Designing an antibody Fv against the FtsQ POTRA domain

The starting design is an antibody Fv that sets loops from both its heavy and light chains against the POTRA domain of FtsQ, a cell division protein from Zymomonas mobilis.

Target sequence: FSVRHVEIVGLHHMDRQAIYDIASTQQNLAMPLVDLNAIRDRLLRFGWIEDARVSRRWPDTLVVDIVER

Starting design: VH: QVQLVQSGAEVKKPGASVKVSCKASGYTFTDYNINWMRQAPGQGLEWMGWIVPMKRRTTYADKFQGRVTFTLDTSISTAYMELSRLRSDDTAVYYCARMVVKGSEEYLDYWGQGTLVTVSS VL: DVVMTQSPLSLPVTLGQPASISCRSSQSLLTGLGNNFLHWYLQKPGQSPQLLIYLGSNRFSGVPDRFSGSGSGTDFTLKISRVEAEDVGVYYCMQDLYSPFTFGQGTKLEIK

Computed backbone of the complex, before any changes:
């Protein structure tokens, strides 16, 4: 199964397009091959983000759970 | 004008620690991240990690994990890099640089002048 | 780690002639909105690095228009249309898409 969907939770200040762009480096990868830490590393560079959690929801969804300040 | 001014050169013995400062001016300190790099004499650039001033959140390159600490004092717009258990191969010029993280864009734009740290017995 | 490979490592050029530096990354640096997380720096003798080109092709403020960046994904090129004496130094490509951030080995540009 390839990544087909990105679900974003907890976003209030950051542009949703920036989050989708961050996840785009994992687009078309098989779900087990996705580098969740690469996505999380990019997110944590933003000053507005308190914490970020990136997880798989099988068969084809990445869940990006953001805690903003 | 954006400016990053670093502390002066240091000479240290093996096993000591060094703390390099990076004072920022000309912008809102907490809006931009600070990266640290080093450059051994006659060699290329090596990334050491970054700090997000707003959160004091840090990332360290694996090579330096456990020996390097980034801190800051937001009241004087200053970032610090401390490297412990110094070895002779830590002799290098250490640089701070400002990182833009805005939307889908990111890059290092302004660098400090560098701080030479010499480690010798 | 993303390996950044520059060529040539030494670049002697005649004043007024063009120069071209290649940078290749071991992974794609392109994102879905079309940004390449590849940047070019010049370190003049005795100075700290200075930004020339960010995100593949954007000229940083104050950088002369004789500098241009091109390429996408894994293959990138920095061009200088007419080399001037002030262009002497070491040129680095750098990626910051993936941790750790990595630099090319550097290209030393000299006037012959």
């Amino acid at each position: 199964f390839s990544v087909r969907h990105v679900e974003i939770v907890g976003l209030h200040h950051m542009d949703r397009q920036a989050i989708y762009d961050i996840a785009s480096t994992q687009q078309n990868l098989a779900m087990p091959l996705v580098d969740l830490n690469a996505i999380r590393d990019r997110l944590l560079r933003f000053g507005w983000i308190e914490d970020a959690r990136v997880s798989r929801r099988w068969p084809d969804t990445l869940v990006v759970d953001i805690v903003e300040r | 004008q954006v400016q990053l001014v670093q502390s002066g050169a240091e000479v240290k013995k093996p096993g000591a620690s060094v703390k390099v400062s990076c004072k920022a001016s000309g912008y809102t300190f907490t809006d931009y991240n600070i990266n640290w790099m080093r450059q051994a004499p006659g060699q290329g650039l090596e990334w050491m990690g970054w700090i997000v001033p707003m959160k004091r959140r840090t990332t360290y390159a694996d090579k330096f994990q456990g020996r390097v600490t980034f801190t800051l004092d937001t009241s004087i717009s200053t970032a610090y890099m401390e490297l412990s258990r110094l070895r002779s191969d830590d002799t290098a010029v250490y640089y701070c640089a400002r990182m833009v993280v805005k939307g889908s864009e990111e890059y290092l734009d302004y660098w400090g002048q560098g701080t030479l740290v010499t480690v010798s017995s | 780690d993303v390996v950044m490979t520059q060529s040539p490592l030494s670049l002697p050029v005649t004043l007024g002639q063009p120069a071209s530096i290649s940078c290749r990354s071991s992974q794609s640096l392109l994102t879905g909105l079309g940004n390449n997380f590849l940047h070019w720096y010049l370190q003049k003798p005795g100075q700290s690095p200075q930004l020339l080109i960010y995100l593949g092709s954007n000229r940083f403020s104050g950088v002369p228009d004789r500098f241009s960046g091109s390429g996408s994904g894994t293959d990138f090129t920095l061009k200088i249309s007419r080399v001037e004496a002030e262009d002497v130094g070491v040129y680095y490509c750098m990626q910051d898409l993936y941790s750790p951030f990595t630099f090319g080995q550097g290209t030393k540009l000299e006037i012959k």

Nothing here has been measured: the structures and the effects on binding are all computed predictions. Numbering is sequential along each chain, and binder residues are marked heavy or light.

Target R45 sits at the centre, surrounded by heavy W50, V52 and V101 and light F101, and salt-bridged to heavy E106. Heavy CDR2 follows the target from L44 to E50, while light CDR1 meets the helix carrying target D21.

Heavy R57 lies against target L44 and hydrogen-bonds to the backbone of L44, F46 and I49. Does heavy R57W improve predicted affinity? No, it drops sharply, and the starting sequence remains the working design. No reliable bound arrangement emerges, probably because tryptophan cannot replace arginine's several hydrogen-bond donors.

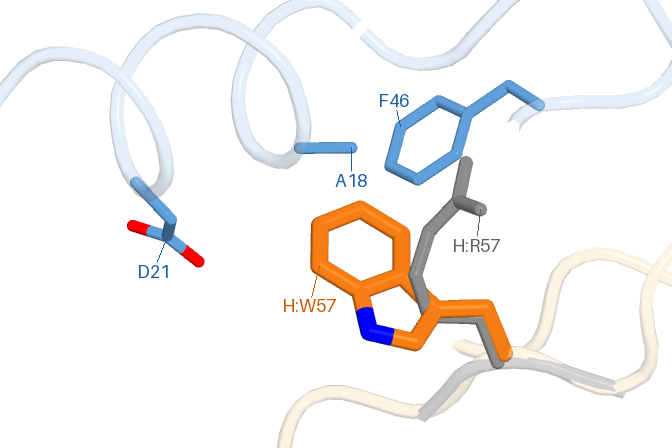
Heavy R57W near target A18, D21 and F46, with the old binder overlaid on the new pose, the old side chain gray, the new one orange and target residues blue. Dashes in these pictures mark polar contacts in a single prediction; the description keeps to bonds found in a majority of the models.

Heavy G103 only grazes target A18 and F46. Is predicted binding up, down or flat after heavy G103D? About flat, so the edit is not kept. Aspartate brushes the same residues and target D15, apparently too lightly to matter.

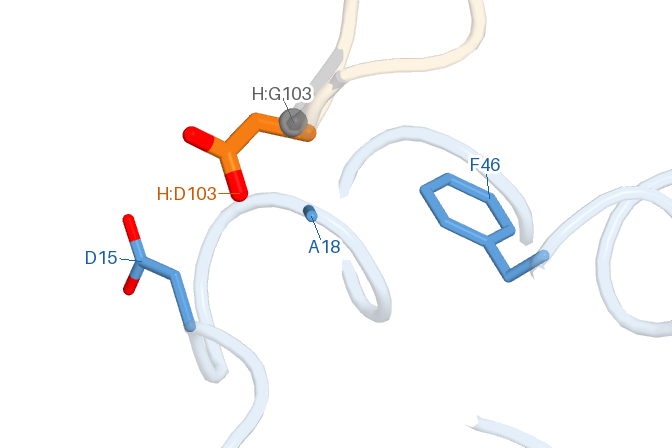
Heavy G103D with target D15, A18 and F46.

Heavy K55 forms a salt bridge with target E50 and lies against the positive R69. What does heavy K55R do to predicted affinity? It lowers it, and lysine stays. Arginine keeps the bridge and reaches target G47, but light-chain contacts with target D21 and T25 are lost. The larger cation, still close to R69, may shift how the Fv sits.

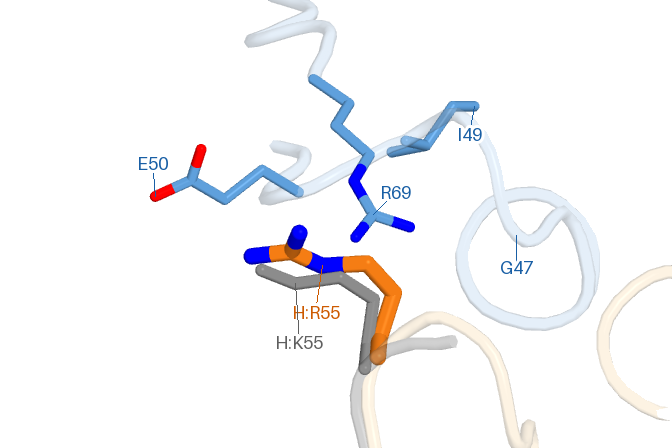
Heavy K55R with target G47, I49, E50 and R69.

Heavy V101 rests on target R45 and F46. Does heavy V101L leave modelled binding unchanged? No, it goes down, and valine stays. Leucine touches the same pair, while contacts elsewhere are both gained and lost. They offer no clear explanation, though the spot may suit a compact side chain.

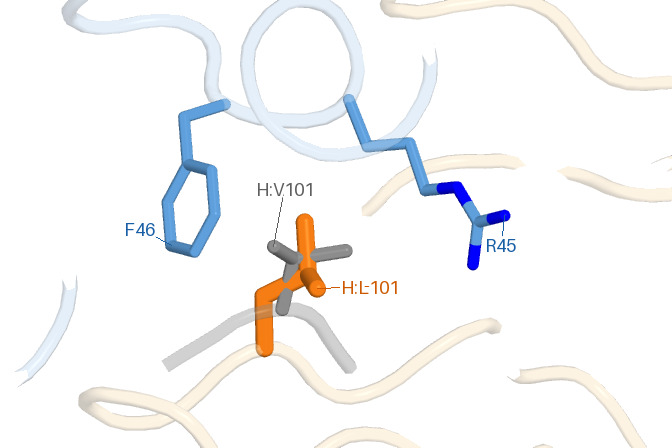
Heavy V101L with target R45 and F46.

Heavy M54 sits against target G47 and R69. Is heavy M54R expected to improve affinity? No, predicted affinity drops, and the edit is set aside. Arginine keeps both contacts but places a positive charge beside R69, so repulsion is a likely cause. Heavy R57 also loses its bond to the target F46 backbone.

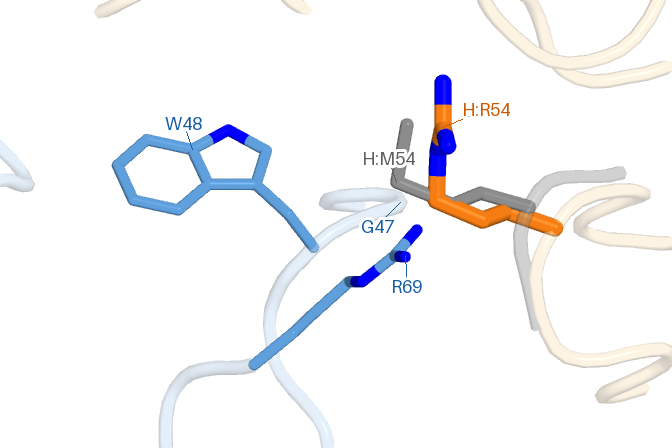
Heavy M54R with target G47, W48 and R69.

Heavy V52 presses against target R45. Up, down or flat: where does computed binding go after heavy V52F? Far down, so valine remains. The variant finds no dependable placement, suggesting that a phenyl ring is too large for this space.

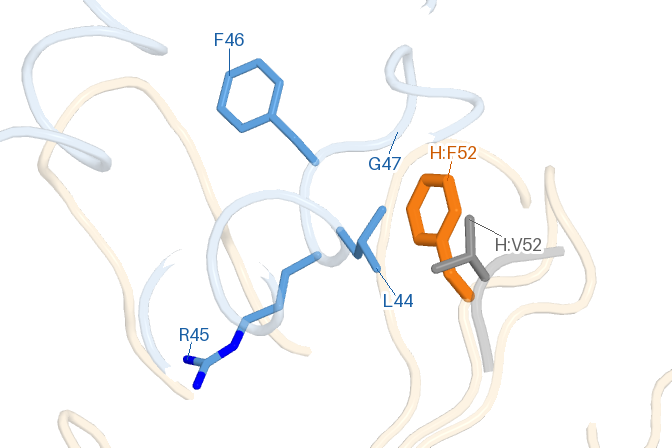
Heavy V52F with target L44, R45, F46 and G47.

Heavy K55 pairs with target E50, light T31 hydrogen-bonds to target D21, and light F37 leans on target R42. What do heavy K55T, light T31S and light F37Y together do to predicted affinity? They lower it greatly, and the variant is dropped. The threonine touches target G47, the serine touches T25, and the tyrosine hydrogen-bonds to R42. The E50 salt bridge is gone, and heavy R57 trades its original backbone bonds for one to target E50. Those losses may explain the fall, but no single edit can be blamed.

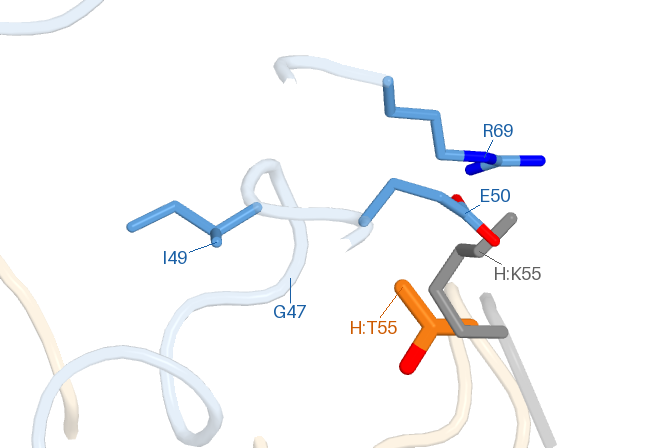
Heavy K55T with target G47, I49, E50 and R69.

Heavy S104 touches target D21. Does heavy S104N leave predicted binding unchanged? Yes, essentially, and serine stays. Asparagine makes the same contact, so either small polar residue seems acceptable. Light S99 loses its hydrogen bond to target D41 at little apparent cost.

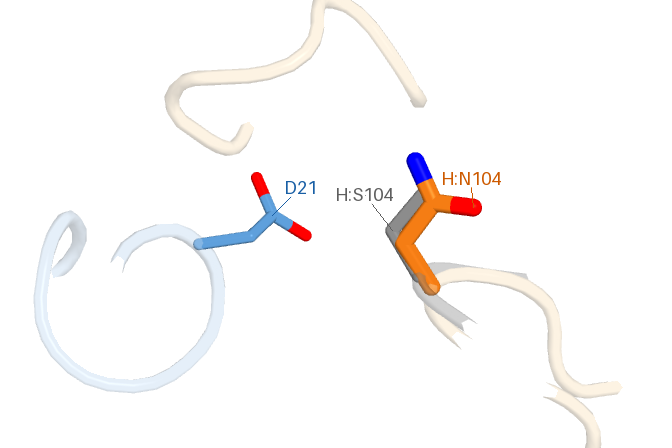
Heavy S104N with target D21.

Light T31 hydrogen-bonds to target D21. Does light T31S alone improve modelled affinity? Yes, it improves, and this becomes the working design. Serine keeps the bond, and the neighbouring light G32 backbone gains bonds to target D21, T25 and Q27 while giving up S24. Removing threonine's methyl group plausibly lets the loop settle more snugly, although heavy M54 and S104 lose some contact.

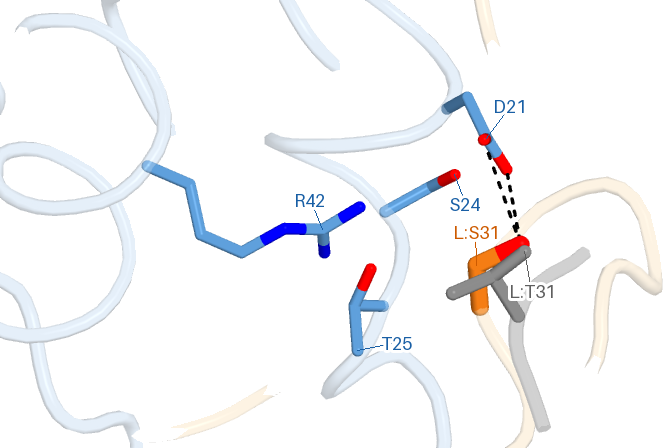
Light T31S with target D21, S24, T25 and R42.

Heavy K55 still bridges to target E50 and touches R69. Is predicted binding up, down or flat after heavy K55N? Slightly up, and the edit joins the working design. Asparagine exchanges the salt bridge for hydrogen bonds to the backbone of target G47 and I49, and heavy M54 regains target R69. A short, neutral amide seems to suit this exposed backbone a little better than a long cation.

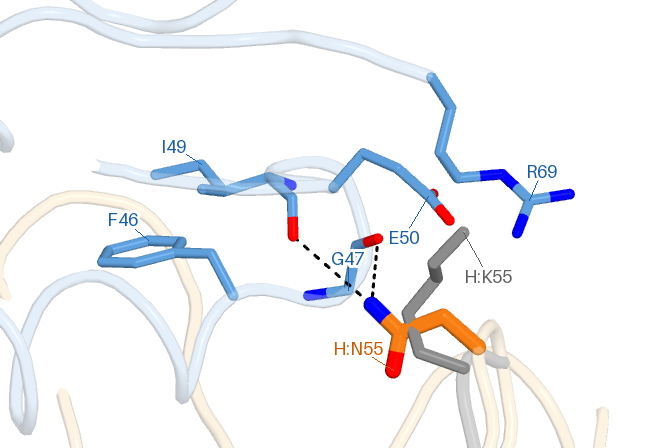
Heavy K55N with target F46, G47, I49, E50 and R69.

Light L33 nestles against target Q17, Y20 and D21, and its backbone bonds to D21. What does light L33Y do to computed affinity? It lowers it severely, so leucine stays. No convincing complex forms, perhaps because the larger, rigid ring pushes the loop off the helix.

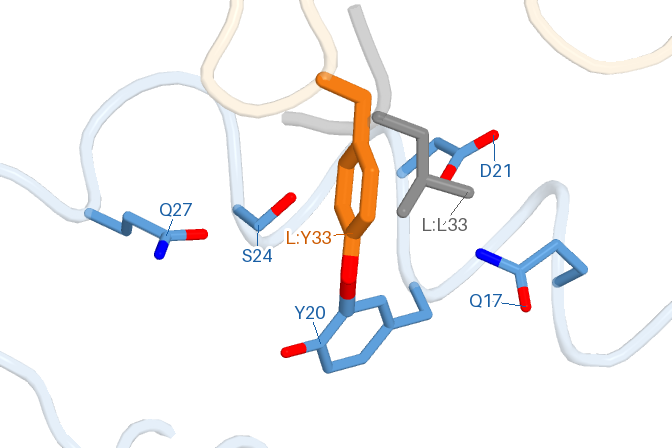
Light L33Y with target Q17, Y20, D21, S24 and Q27.

Heavy M54 now contacts target G47, W48 and R69, heavy S104 skims target Q17, A18 and D21, and light G56 has no lasting contact. Do heavy M54F, heavy S104G and light G56A leave predicted binding unchanged? No, it goes far down, and none is kept. The Fv's position becomes uncertain. Replacing the flexible, well-engaged methionine with a ring is one suspect, but the effects cannot be separated.

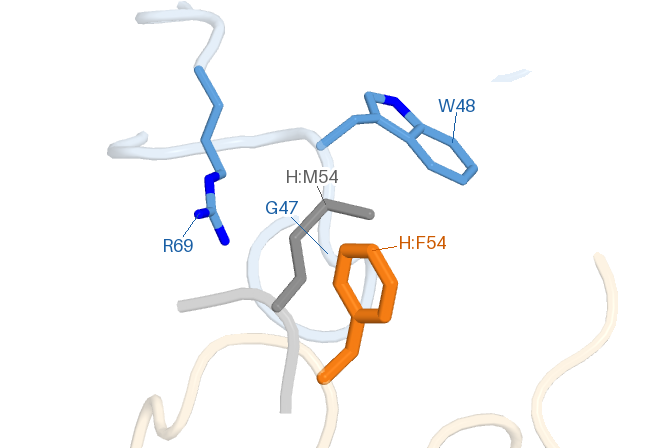
Heavy M54F with target G47, W48 and R69.

Heavy M99 makes no consistent contact with the target. Does heavy M99D improve predicted affinity? No, it drops sharply, and the working design stands. Aspartate forms a salt bridge with target R45, but light G32 loses its bonds to target T25 and Q27, and heavy N55 its bond to target G47. In this setting, the rearrangement may cost more than the charge pair brings.

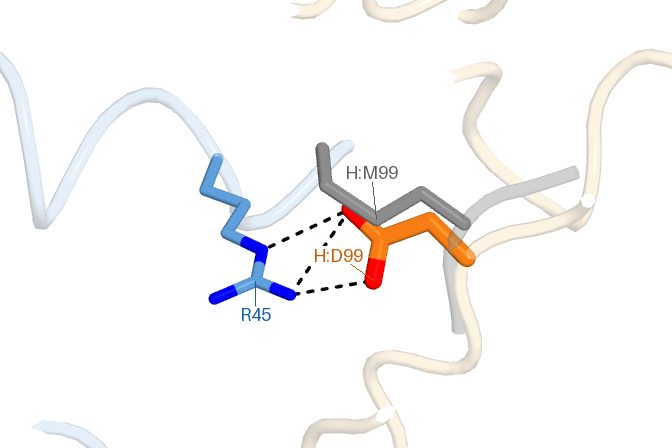
Heavy M99D with target R45.

Heavy T30 and M99 have no regular target partners, and light L30 only brushes target T25. Up, down or flat: how does modelled binding move with heavy T30L, heavy M99D and light L30S together? Up, and all three enter the working design. The aspartate again bridges to target R45, while heavy E106 pairs with target R42 and rests on F46. The new leucine has no stable contact, and the serine still only brushes T25. Since M99D alone fares badly, one or both companions must matter, perhaps through loop shape, though their own contacts do not show how.

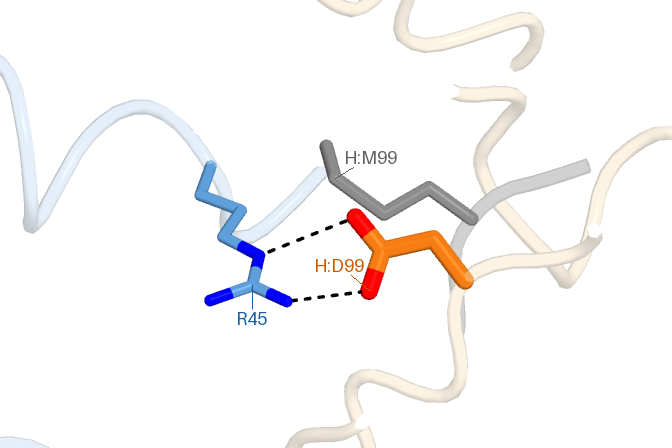
Heavy M99D with target R45.

Heavy D99 pairs with target R45, the light G32 backbone bonds to target S24, and light Y98 bonds to target Q26. What do heavy D99M, light G32S and light Y98H do to expected affinity? They lower it greatly, and the variant is discarded. No bound position can be trusted. Losing the salt bridge, glycine's flexibility or tyrosine's reach could each contribute.

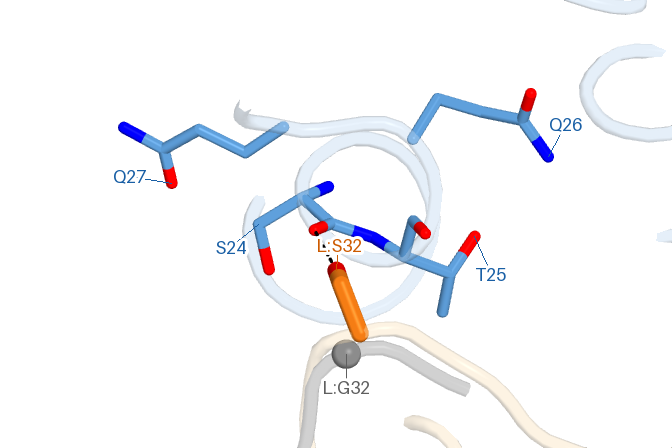
Light G32S with target S24, T25, Q26 and Q27, the old binder overlaid on the new pose.

Heavy V101 still rests on target R45 and F46. Does heavy V101F leave computed binding unchanged? No, it falls steeply, and valine remains. Phenylalanine additionally reaches target I22 and R42, but heavy R57 loses its bond to target I49, and heavy E106 comes off target F46. As with leucine, extra bulk seems to disturb the fit, even though the ring touches more of the target.

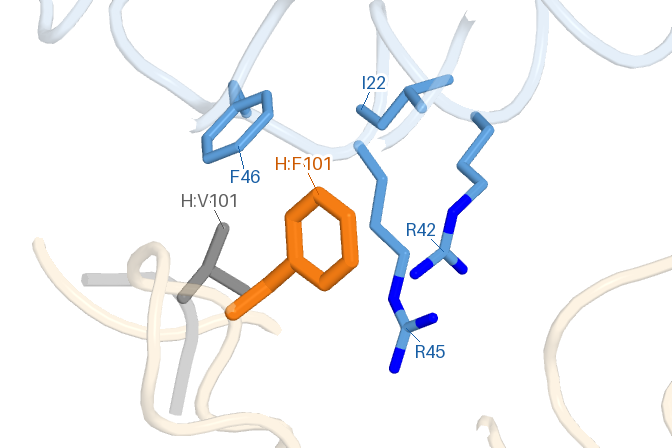
Heavy V101F with target I22, R42, R45 and F46.

Heavy N55 now only grazes target G47 and I49, light N35 touches and hydrogen-bonds to target D21, and light L97 lies on target T25. Do heavy N55T, light N35Y and light L97Q improve predicted affinity? No, it drops sharply, and none is carried forward. The complex cannot be modelled with confidence. Crowding at D21 or lost nonpolar contact at T25 could be responsible, but no edit is isolated.

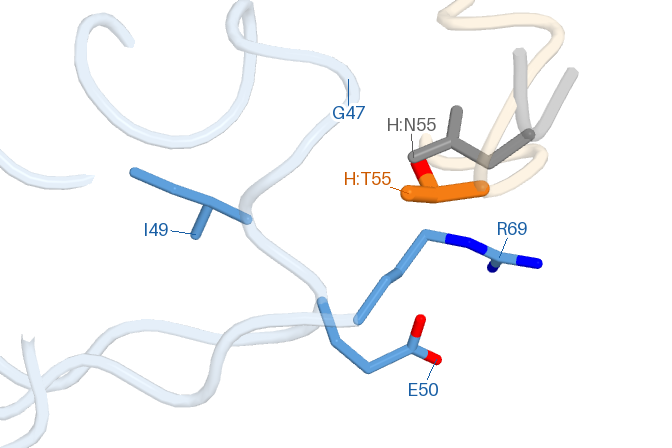
Heavy N55T with target G47, I49, E50 and R69.

The best design overall carries heavy T30L, K55N and M99D with light L30S and T31S, and it is predicted to bind far better than the start.

Final design: VH: QVQLVQSGAEVKKPGASVKVSCKASGYTFLDYNINWMRQAPGQGLEWMGWIVPMNRRTTYADKFQGRVTFTLDTSISTAYMELSRLRSDDTAVYYCARDVVKGSEEYLDYWGQGTLVTVSS VL: DVVMTQSPLSLPVTLGQPASISCRSSQSLSSGLGNNFLHWYLQKPGQSPQLLIYLGSNRFSGVPDRFSGSGSGTDFTLKISRVEAEDVGVYYCMQDLYSPFTFGQGTKLEIK

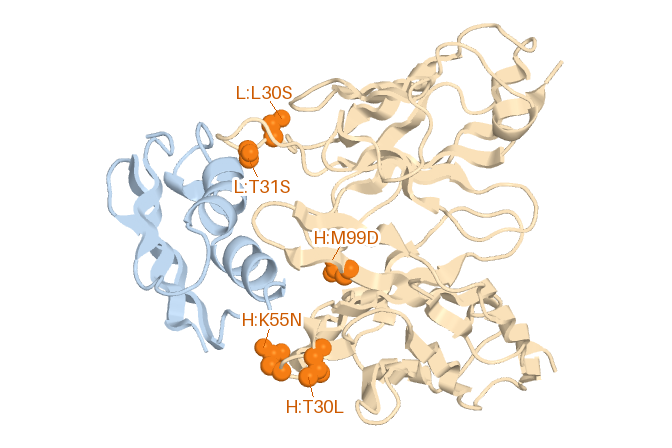
The whole final complex, with the target pale blue, the binder pale orange and side chains that differ from the start as orange spheres.

The predictions favor a binder that encloses target R45 with aromatic heavy W50 and light F101 and a compact valine at heavy 101. Acidic heavy D99 and light D96 meet its charge, and heavy E106 pairs with target R42, although the aspartate at heavy 99 is favored only in the variant that also brings heavy T30L and light L30S. Along target L44 to E50, they favor arginine at heavy 57 for backbone hydrogen bonds, flexible methionine at heavy 54 and, slightly, asparagine at heavy 55. At the target D21 helix, they favor a close-fitting light CDR1 with serine at 31 and leucine at 33.

They disfavor arginine at heavy 54 or 55, near target R69, larger side chains at heavy 101, and aromatic replacements at heavy 52, heavy 57 or light 33. In these models, the target rewards small, well-placed polar groups more than added bulk.